The binder covered a largely hydrophobic helical surface, along with the loops beside it, on a DUF7793 domain-containing protein from Cytophaga hutchinsonii.

Target sequence: MSKKYESECIKFYIEEGILYGIYLAPVLTLEVAQEVVKQRLLFAAGVTYPVLADIRNIKSVTSQARAFFAKPESNTFISAGALIVNNIFLETIGNIFIYLNKPSIPSRLFRNEQDAVKWLKTFL

Starting binder, a minibinder of 68 residues: GMSPDARRARRLALRLYDLRVAAVGGPTREQVEDVVDTLRELAEVYRDDPALRRKLLSDARRIEEEYR

Predicted structure:
């Protein structure tokens, strides 16, 4: 499936077995979070992928969006998740949080795409 | 059933998560200071795990240096 999806909120595509989700919306509200998960599930069409989520464009996240993404159902059909962030502050505290809370899927934050892809390929 | 140290570690981890969410667009100086303090406090919780304690203190220093 070489298709692509794009909306005001997110772009999806698959390269080398990795599902890329490029967040375009500056504010991640509950409505945006719900739409993103819905469209990812439709785009993946029941196939499980390692996912690269590029969140560098997000400027704020509402508490309701955070709570929505914390639900295990939001990780349906994700074998591993890599989040791309733009600074050491976010990378460091996110990875400590992941280490201490051990989410349902292997998860890790990165500051560059190449390292994230290398890590995600270990789940193919 | 969590121990007191485990409950404190969880509370501090949730504080880090909230600070990350609040600062996703870029941290304020106050948020940087809060994170550094929280990491140092976590290092005290993990005083009996030298490798983790060292990592947490190293991470705190890296954040201080980056945002100096």

All structures and outcomes described here were computed, with each design judged at its predicted interface, and none was measured.

Three binder helices lay against the target's I88, F89, L90, T92, I93, I96, F97, Y99 and L100. The loop after binder helix 1 reached the target's I58, K59 and S60, and binder D18 formed a salt bridge with target R66. Each mutant was made from the best design so far, called the baseline, and compared with it.

After L16→A/L19→M/Y46→F/E66→K, the binder was predicted to bind more loosely. In the baseline, L16 on helix 1 had rested against target I93 and I96, L19 had grazed target F89 and I93, Y46 had met target L100, and E66 had met target I88. The mutant could not be placed reliably, so its contacts were unknown. Shortening L16 may have removed useful hydrophobic surface, but no mutation was isolated.

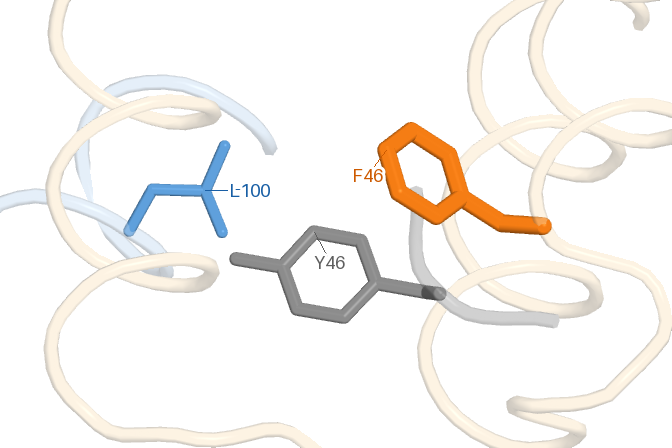
Y46→F near target L100, with the mutant laid onto the earlier pose; close-ups show the old side chain in gray, the new one in orange and target residues in blue. Here and below, any dashes link polar atoms that lie close in one sampled model; the text counts only contacts that most of the models share.

D59→Y was predicted to be binding-neutral. On helix 3, the tyrosine lay against target T92 and I96, just as the aspartate had, and binder E66 gained a salt bridge with target R111. The larger ring found no new partner, and the starting design remained the baseline.

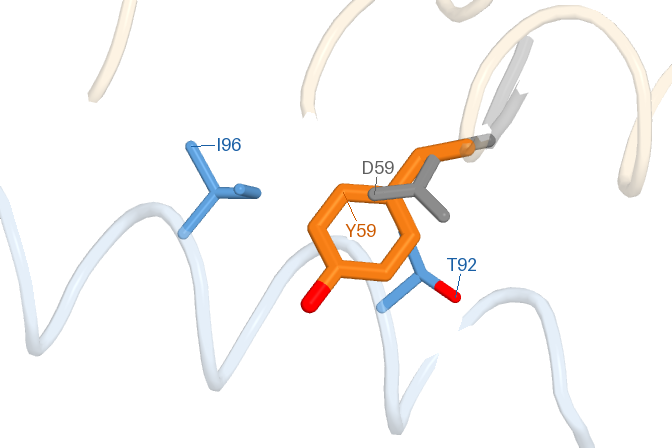
D59→Y beside target T92 and I96.

Next came V32→F/L42→F/I63→E/Y67→R, probably looser than the baseline according to the prediction. Binder V32, I63 and Y67 had surrounded target F89, with Y67 also hydrogen-bonding to target N87, while L42 had touched target L100. No dependable pose emerged. Placing charges and extra bulk around a hydrophobic ring was a plausible cause, though the mutations were not separated.

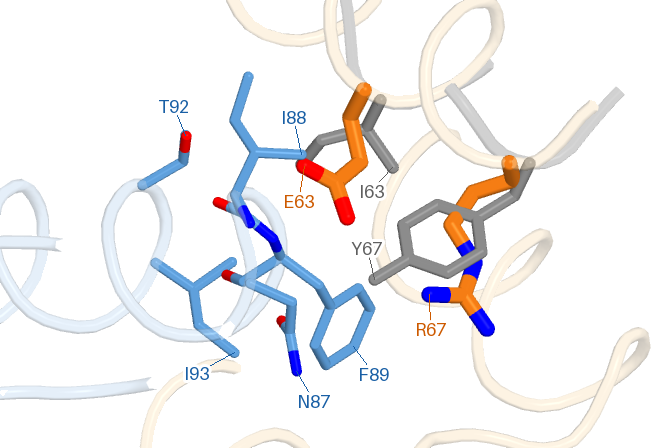
I63→E and Y67→R near target N87, F89 and T92, with the mutant laid onto the earlier pose.

For mutant E66→Q, computed affinity matched the baseline. Both side chains leaned on target I88 from helix 3. Glutamine keeps the shape of glutamate without its charge, so the negative charge apparently mattered little here.

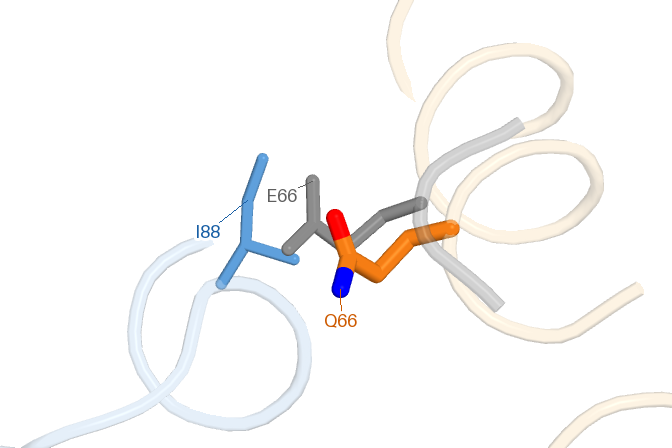
E66→Q beside target I88.

After D18→F, the binder was expected to bind as before. The helix 1 salt bridge to target R66 disappeared, and the phenylalanine found no lasting partner. Binder A13 and L42 also left target L100, while binder E66 paired with target R111. Either the original bridge contributed little or the new one compensated.

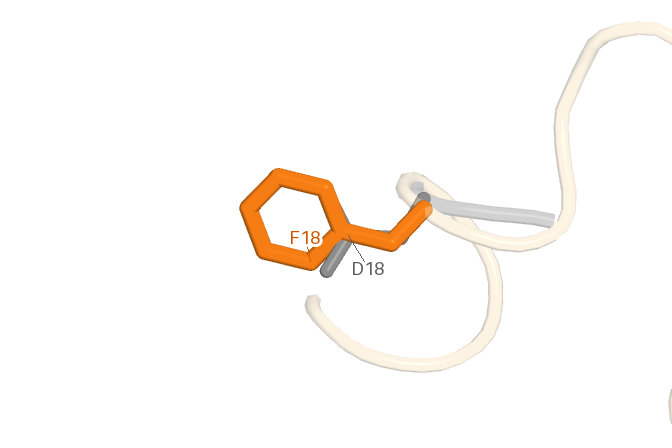
D18→F, with the old binder laid onto the new pose and no target residue near enough to draw.

L14→W was a large predicted gain for binding. The leucine on helix 1 had only brushed target F97, whereas tryptophan settled against target A70, F97 and N101. Binder Y17 also gained a hydrogen bond to the backbone of target R66. The broad indole ring probably covered surface that leucine could not reach, and this mutant became the baseline.

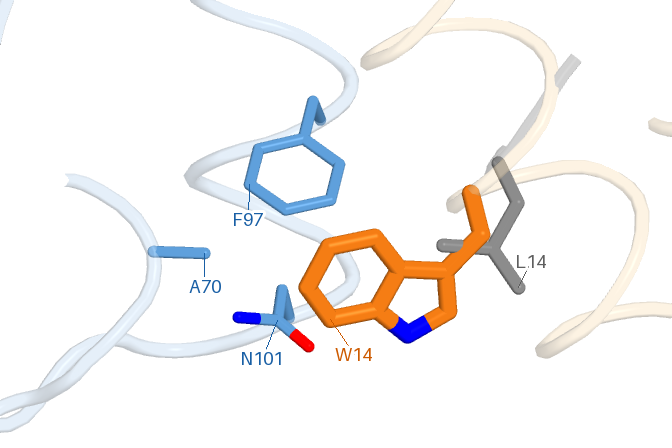
L14→W among target A70, F97 and N101.

V24→I came out probably tighter than the baseline in the model. In the loop after helix 1, valine had touched target I58 and S60; isoleucine kept these and reached target V61. One extra carbon seemed to improve the fit, even though binder Y17 lost its hydrogen bond to target R66. I24 was carried forward with W14.

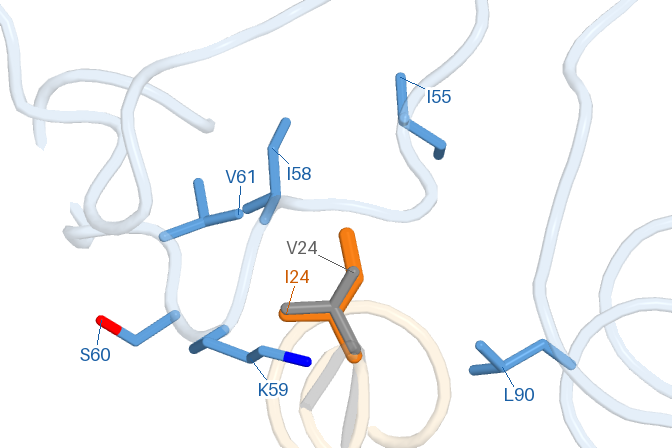
V24→I against target I58, S60 and V61.

In mutant R20→F, predicted affinity rose greatly over the baseline. The arginine on helix 1 had leaned only on target I93. Phenylalanine entered a pocket formed by target I55, V85, L90, I93, G94 and L109, where glycine's lack of a side chain presumably left room. A nonpolar ring suits such a lining far better than a charged group, which is costly to strip of water. Binder I24 also gained contact with target K59, while W14 lost a hydrogen bond to target N101. F20 joined the baseline.

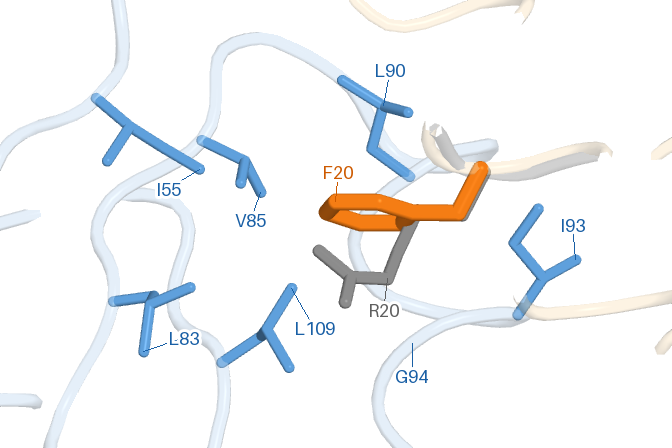
R20→F among target I55, V85, L90, I93, G94 and L109.

After L56→F, modelled binding stayed about the same. Either residue met target I96 from helix 3, but with phenylalanine present, binder L39 lost its own contact with that isoleucine. The extra bulk seemed only to redistribute the packing, and the baseline stood.

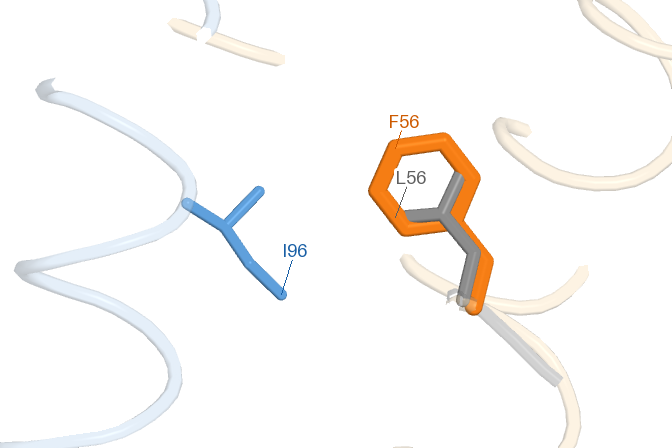
L56→F beside target I96.

R62→T was neutral for predicted binding. The helix 3 arginine had touched target I88 and hydrogen-bonded to target T92; threonine kept only the I88 contact. The bond was apparently dispensable, as often happens where water can substitute. The mutation was not adopted on its own.

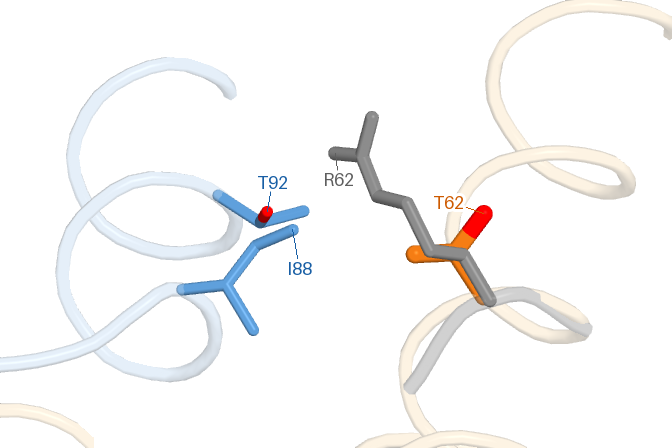
R62→T near target I88 and T92.

With W14→Y, the binder was probably indistinguishable from the baseline in computed affinity. Tyrosine stayed against target F97 and replaced tryptophan's packing against target N101 with a hydrogen bond, while binder F20 slipped away from target V85. The site appeared to accept either large aromatic, and W14 was retained.

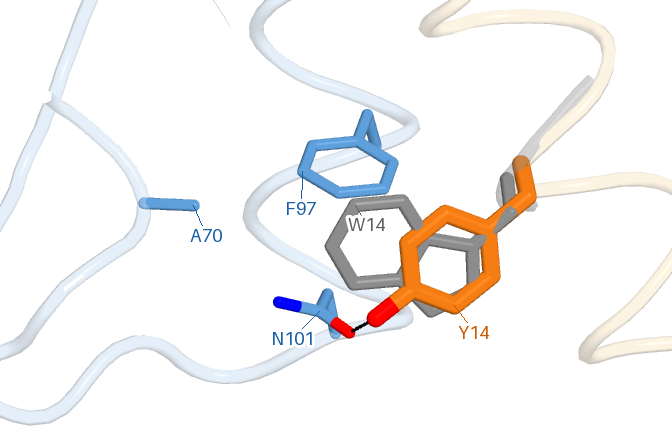
W14→Y near target A70, F97 and N101.

For mutant L16→M/Y17→F/L39→W/Y46→F, predicted affinity fell far below the baseline. Leucine 16 had sat firmly against target I93 and I96, but methionine only skimmed target I93 and F97. Binder F17 lacked the hydroxyl for the backbone bond to target R66, which Y17 had by then regained. On helix 2, W39 spread from target I96 onto T92 and I93, and F46 stayed on target L100.

Elsewhere, binder D59 left target I96, and binder R62 lost its bond to target T92 and approached the like-charged target R111. Tryptophan may have disturbed its neighbours' packing, but the loss could not be assigned to one mutation.

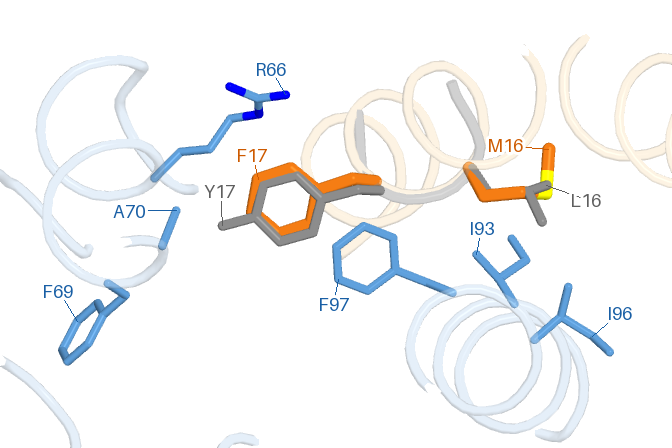
Y17→F and L16→M near target R66, I93, I96 and F97.

After A23→I, the binder was predicted to bind far more loosely. The alanine on helix 1 had touched target F89, and isoleucine added target L90 and I93. Binder W14 regained its bond to target N101, but binder F20, I24 and E66 lost their contacts with target V85, K59 and I88, respectively. The branched side chain probably wedged apart a place that was already full, showing that added contacts need not mean a better fit.

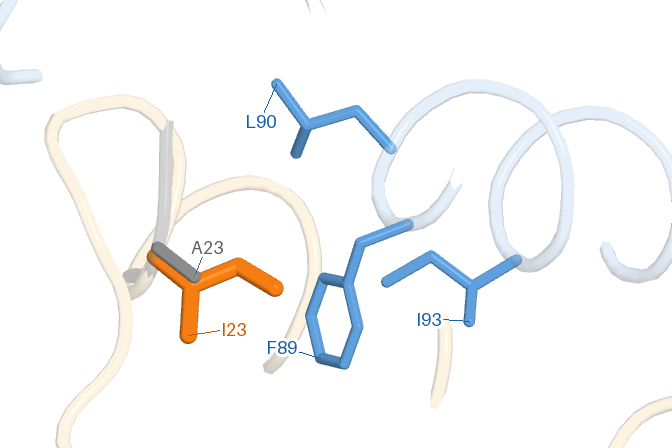
A23→I against target F89, L90 and I93.

V21→T/A23→G/L42→F/L52→I was a large loss for computed binding. Threonine 21 hydrogen-bonded to target R66 but gave up valine's contact with target V61, and glycine 23 retained only a faint touch on target F89 and L90. Binder F42 and I52 kept their predecessors' partners, target L100 and Y99. Binder F20 left target V85, and R62 lost its bond to target T92. Thinner hydrophobic packing and glycine's tendency to destabilize helices may both have contributed.

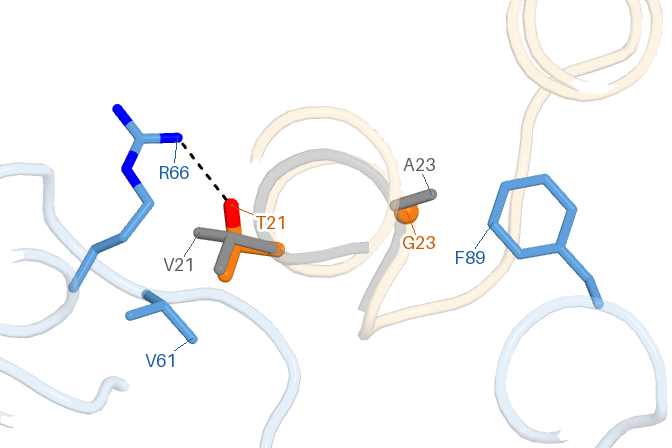
V21→T and A23→G near target V61, R66 and F89.

F20→V/V21→T/L56→E/E66→K was probably far looser than the baseline, by prediction. Valine 20 reached only target I93, vacating the pocket, and threonine 21 again traded target V61 for a bond to target R66. Binder E56 scarcely met target I96, while K66 stayed on target I88. Binder D18 lost its salt bridge, and R62 left target I88. Given the earlier effect of R20→F, the emptied pocket was the likeliest cause, though it was not isolated here.

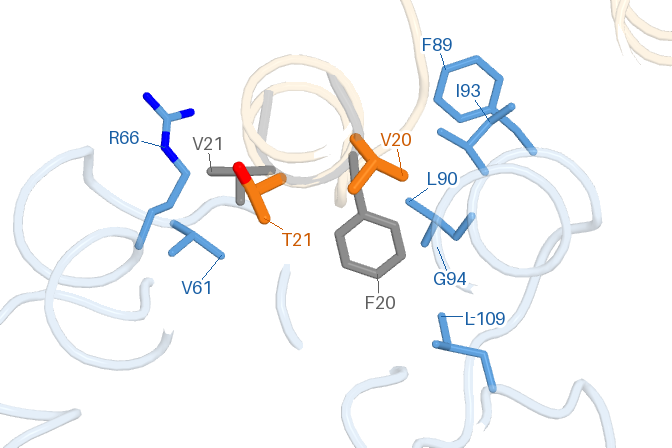
F20→V and V21→T near target V61, R66, L90, I93 and L109.

In mutant L39→F, predicted affinity was level with the baseline. From helix 2, the ring extended leucine's contact with target I96 to T92 and I93. Meanwhile binder L16 lost target I93 and binder D59 lost target I96, so the ring seemed to take over surface its neighbours had already covered. L39 was kept.

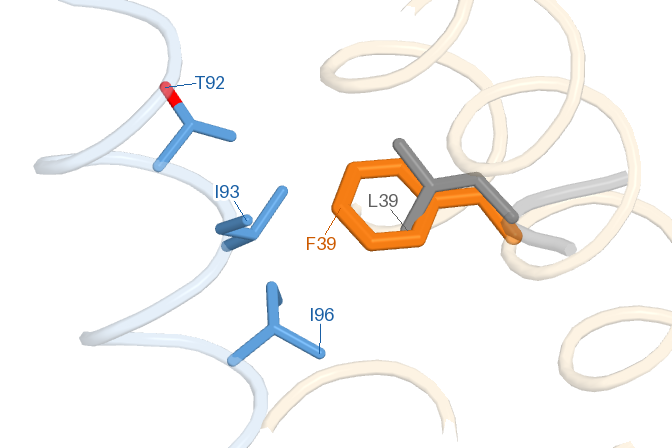
L39→F against target T92, I93 and I96.

After Y17→L/V35→A/D59→A/R62→T, the binder was expected to bind more tightly. Leucine 17 still lay against target R66 and F97, without tyrosine's backbone hydrogen bond. Alanine 35 kept target F89 but released I93, alanine 59 kept target I96 but released T92, and threonine 62 kept target I88 without arginine's bond to T92. Binder F20 left target V85.

Binder L52, however, now reached target L100, and binder K55 met target I96 and Y99. Smaller side chains may have let helix 3 settle closer, and removing the aspartate spared a charge beside hydrophobic surface. R62→T had been neutral alone, and none of the others was isolated. All four entered the baseline.

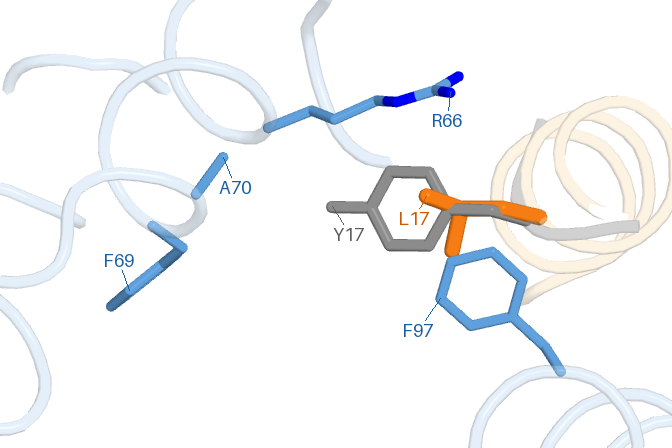
Y17→L near target R66, F69, A70 and F97.

L52→E was binding-neutral in the prediction. On helix 3, leucine had touched target Y99 and L100. Glutamate lost L100 but stayed against Y99 and hydrogen-bonded to it, while binder F20 regained target V85. The polar bond may have offset the lost packing, and the baseline was unchanged.

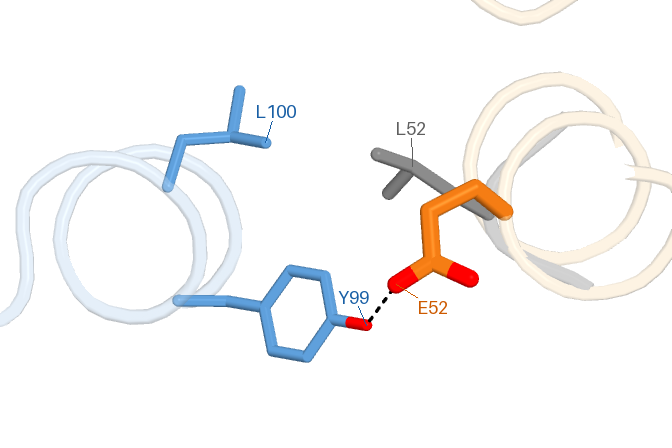
L52→E near target Y99 and L100.

The best design therefore carried L14→W/Y17→L/R20→F/V24→I/V35→A/D59→A/R62→T. Its interface was modelled with confidence, and it was predicted to bind far better than the starting binder.

Final binder: GMSPDARRARRLAWRLLDLFVAAIGGPTREQVEDAVDTLRELAEVYRDDPALRRKLLSAARTIEEEYR

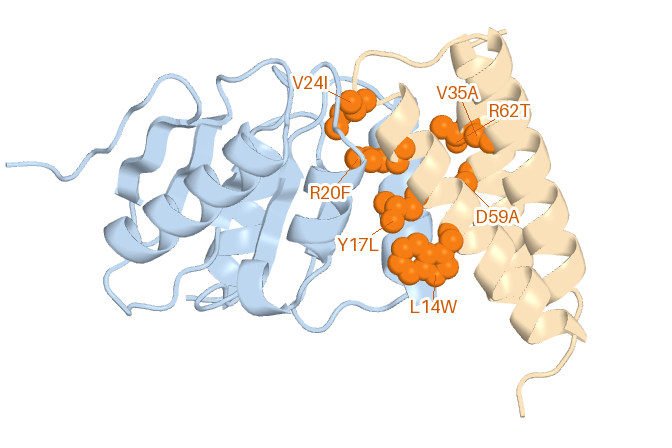
The final complex, with the target in pale blue, the binder in pale orange and side chains that differ from the start as orange spheres.

Overall, the predictions favored a close hydrophobic fit, led by helix 1 and the following loop. Binder position 20 was best served by phenylalanine in the pocket of target L90, I93, G94 and L109. Position 14 needed a large aromatic, tryptophan or tyrosine, against target F97, and position 24 preferred isoleucine to valine along target I58 to V61. Position 23 did best as alanine beside target F89. The best design also kept binder L16 on target I93 and I96, V21 on target V61, and V32, I63 and Y67 around target F89, although these were changed only in combinations. Smaller residues at binder positions 17, 35, 59 and 62 were favored as a group.

Individual polar contacts from binder positions 18 and 62 appeared dispensable, and aromatics at 39, 56 or 59 brought no predicted benefit. The predictions argued against crowding position 23 and, less directly, against emptying the pocket at position 20, making position 21 polar, or placing charges around target F89.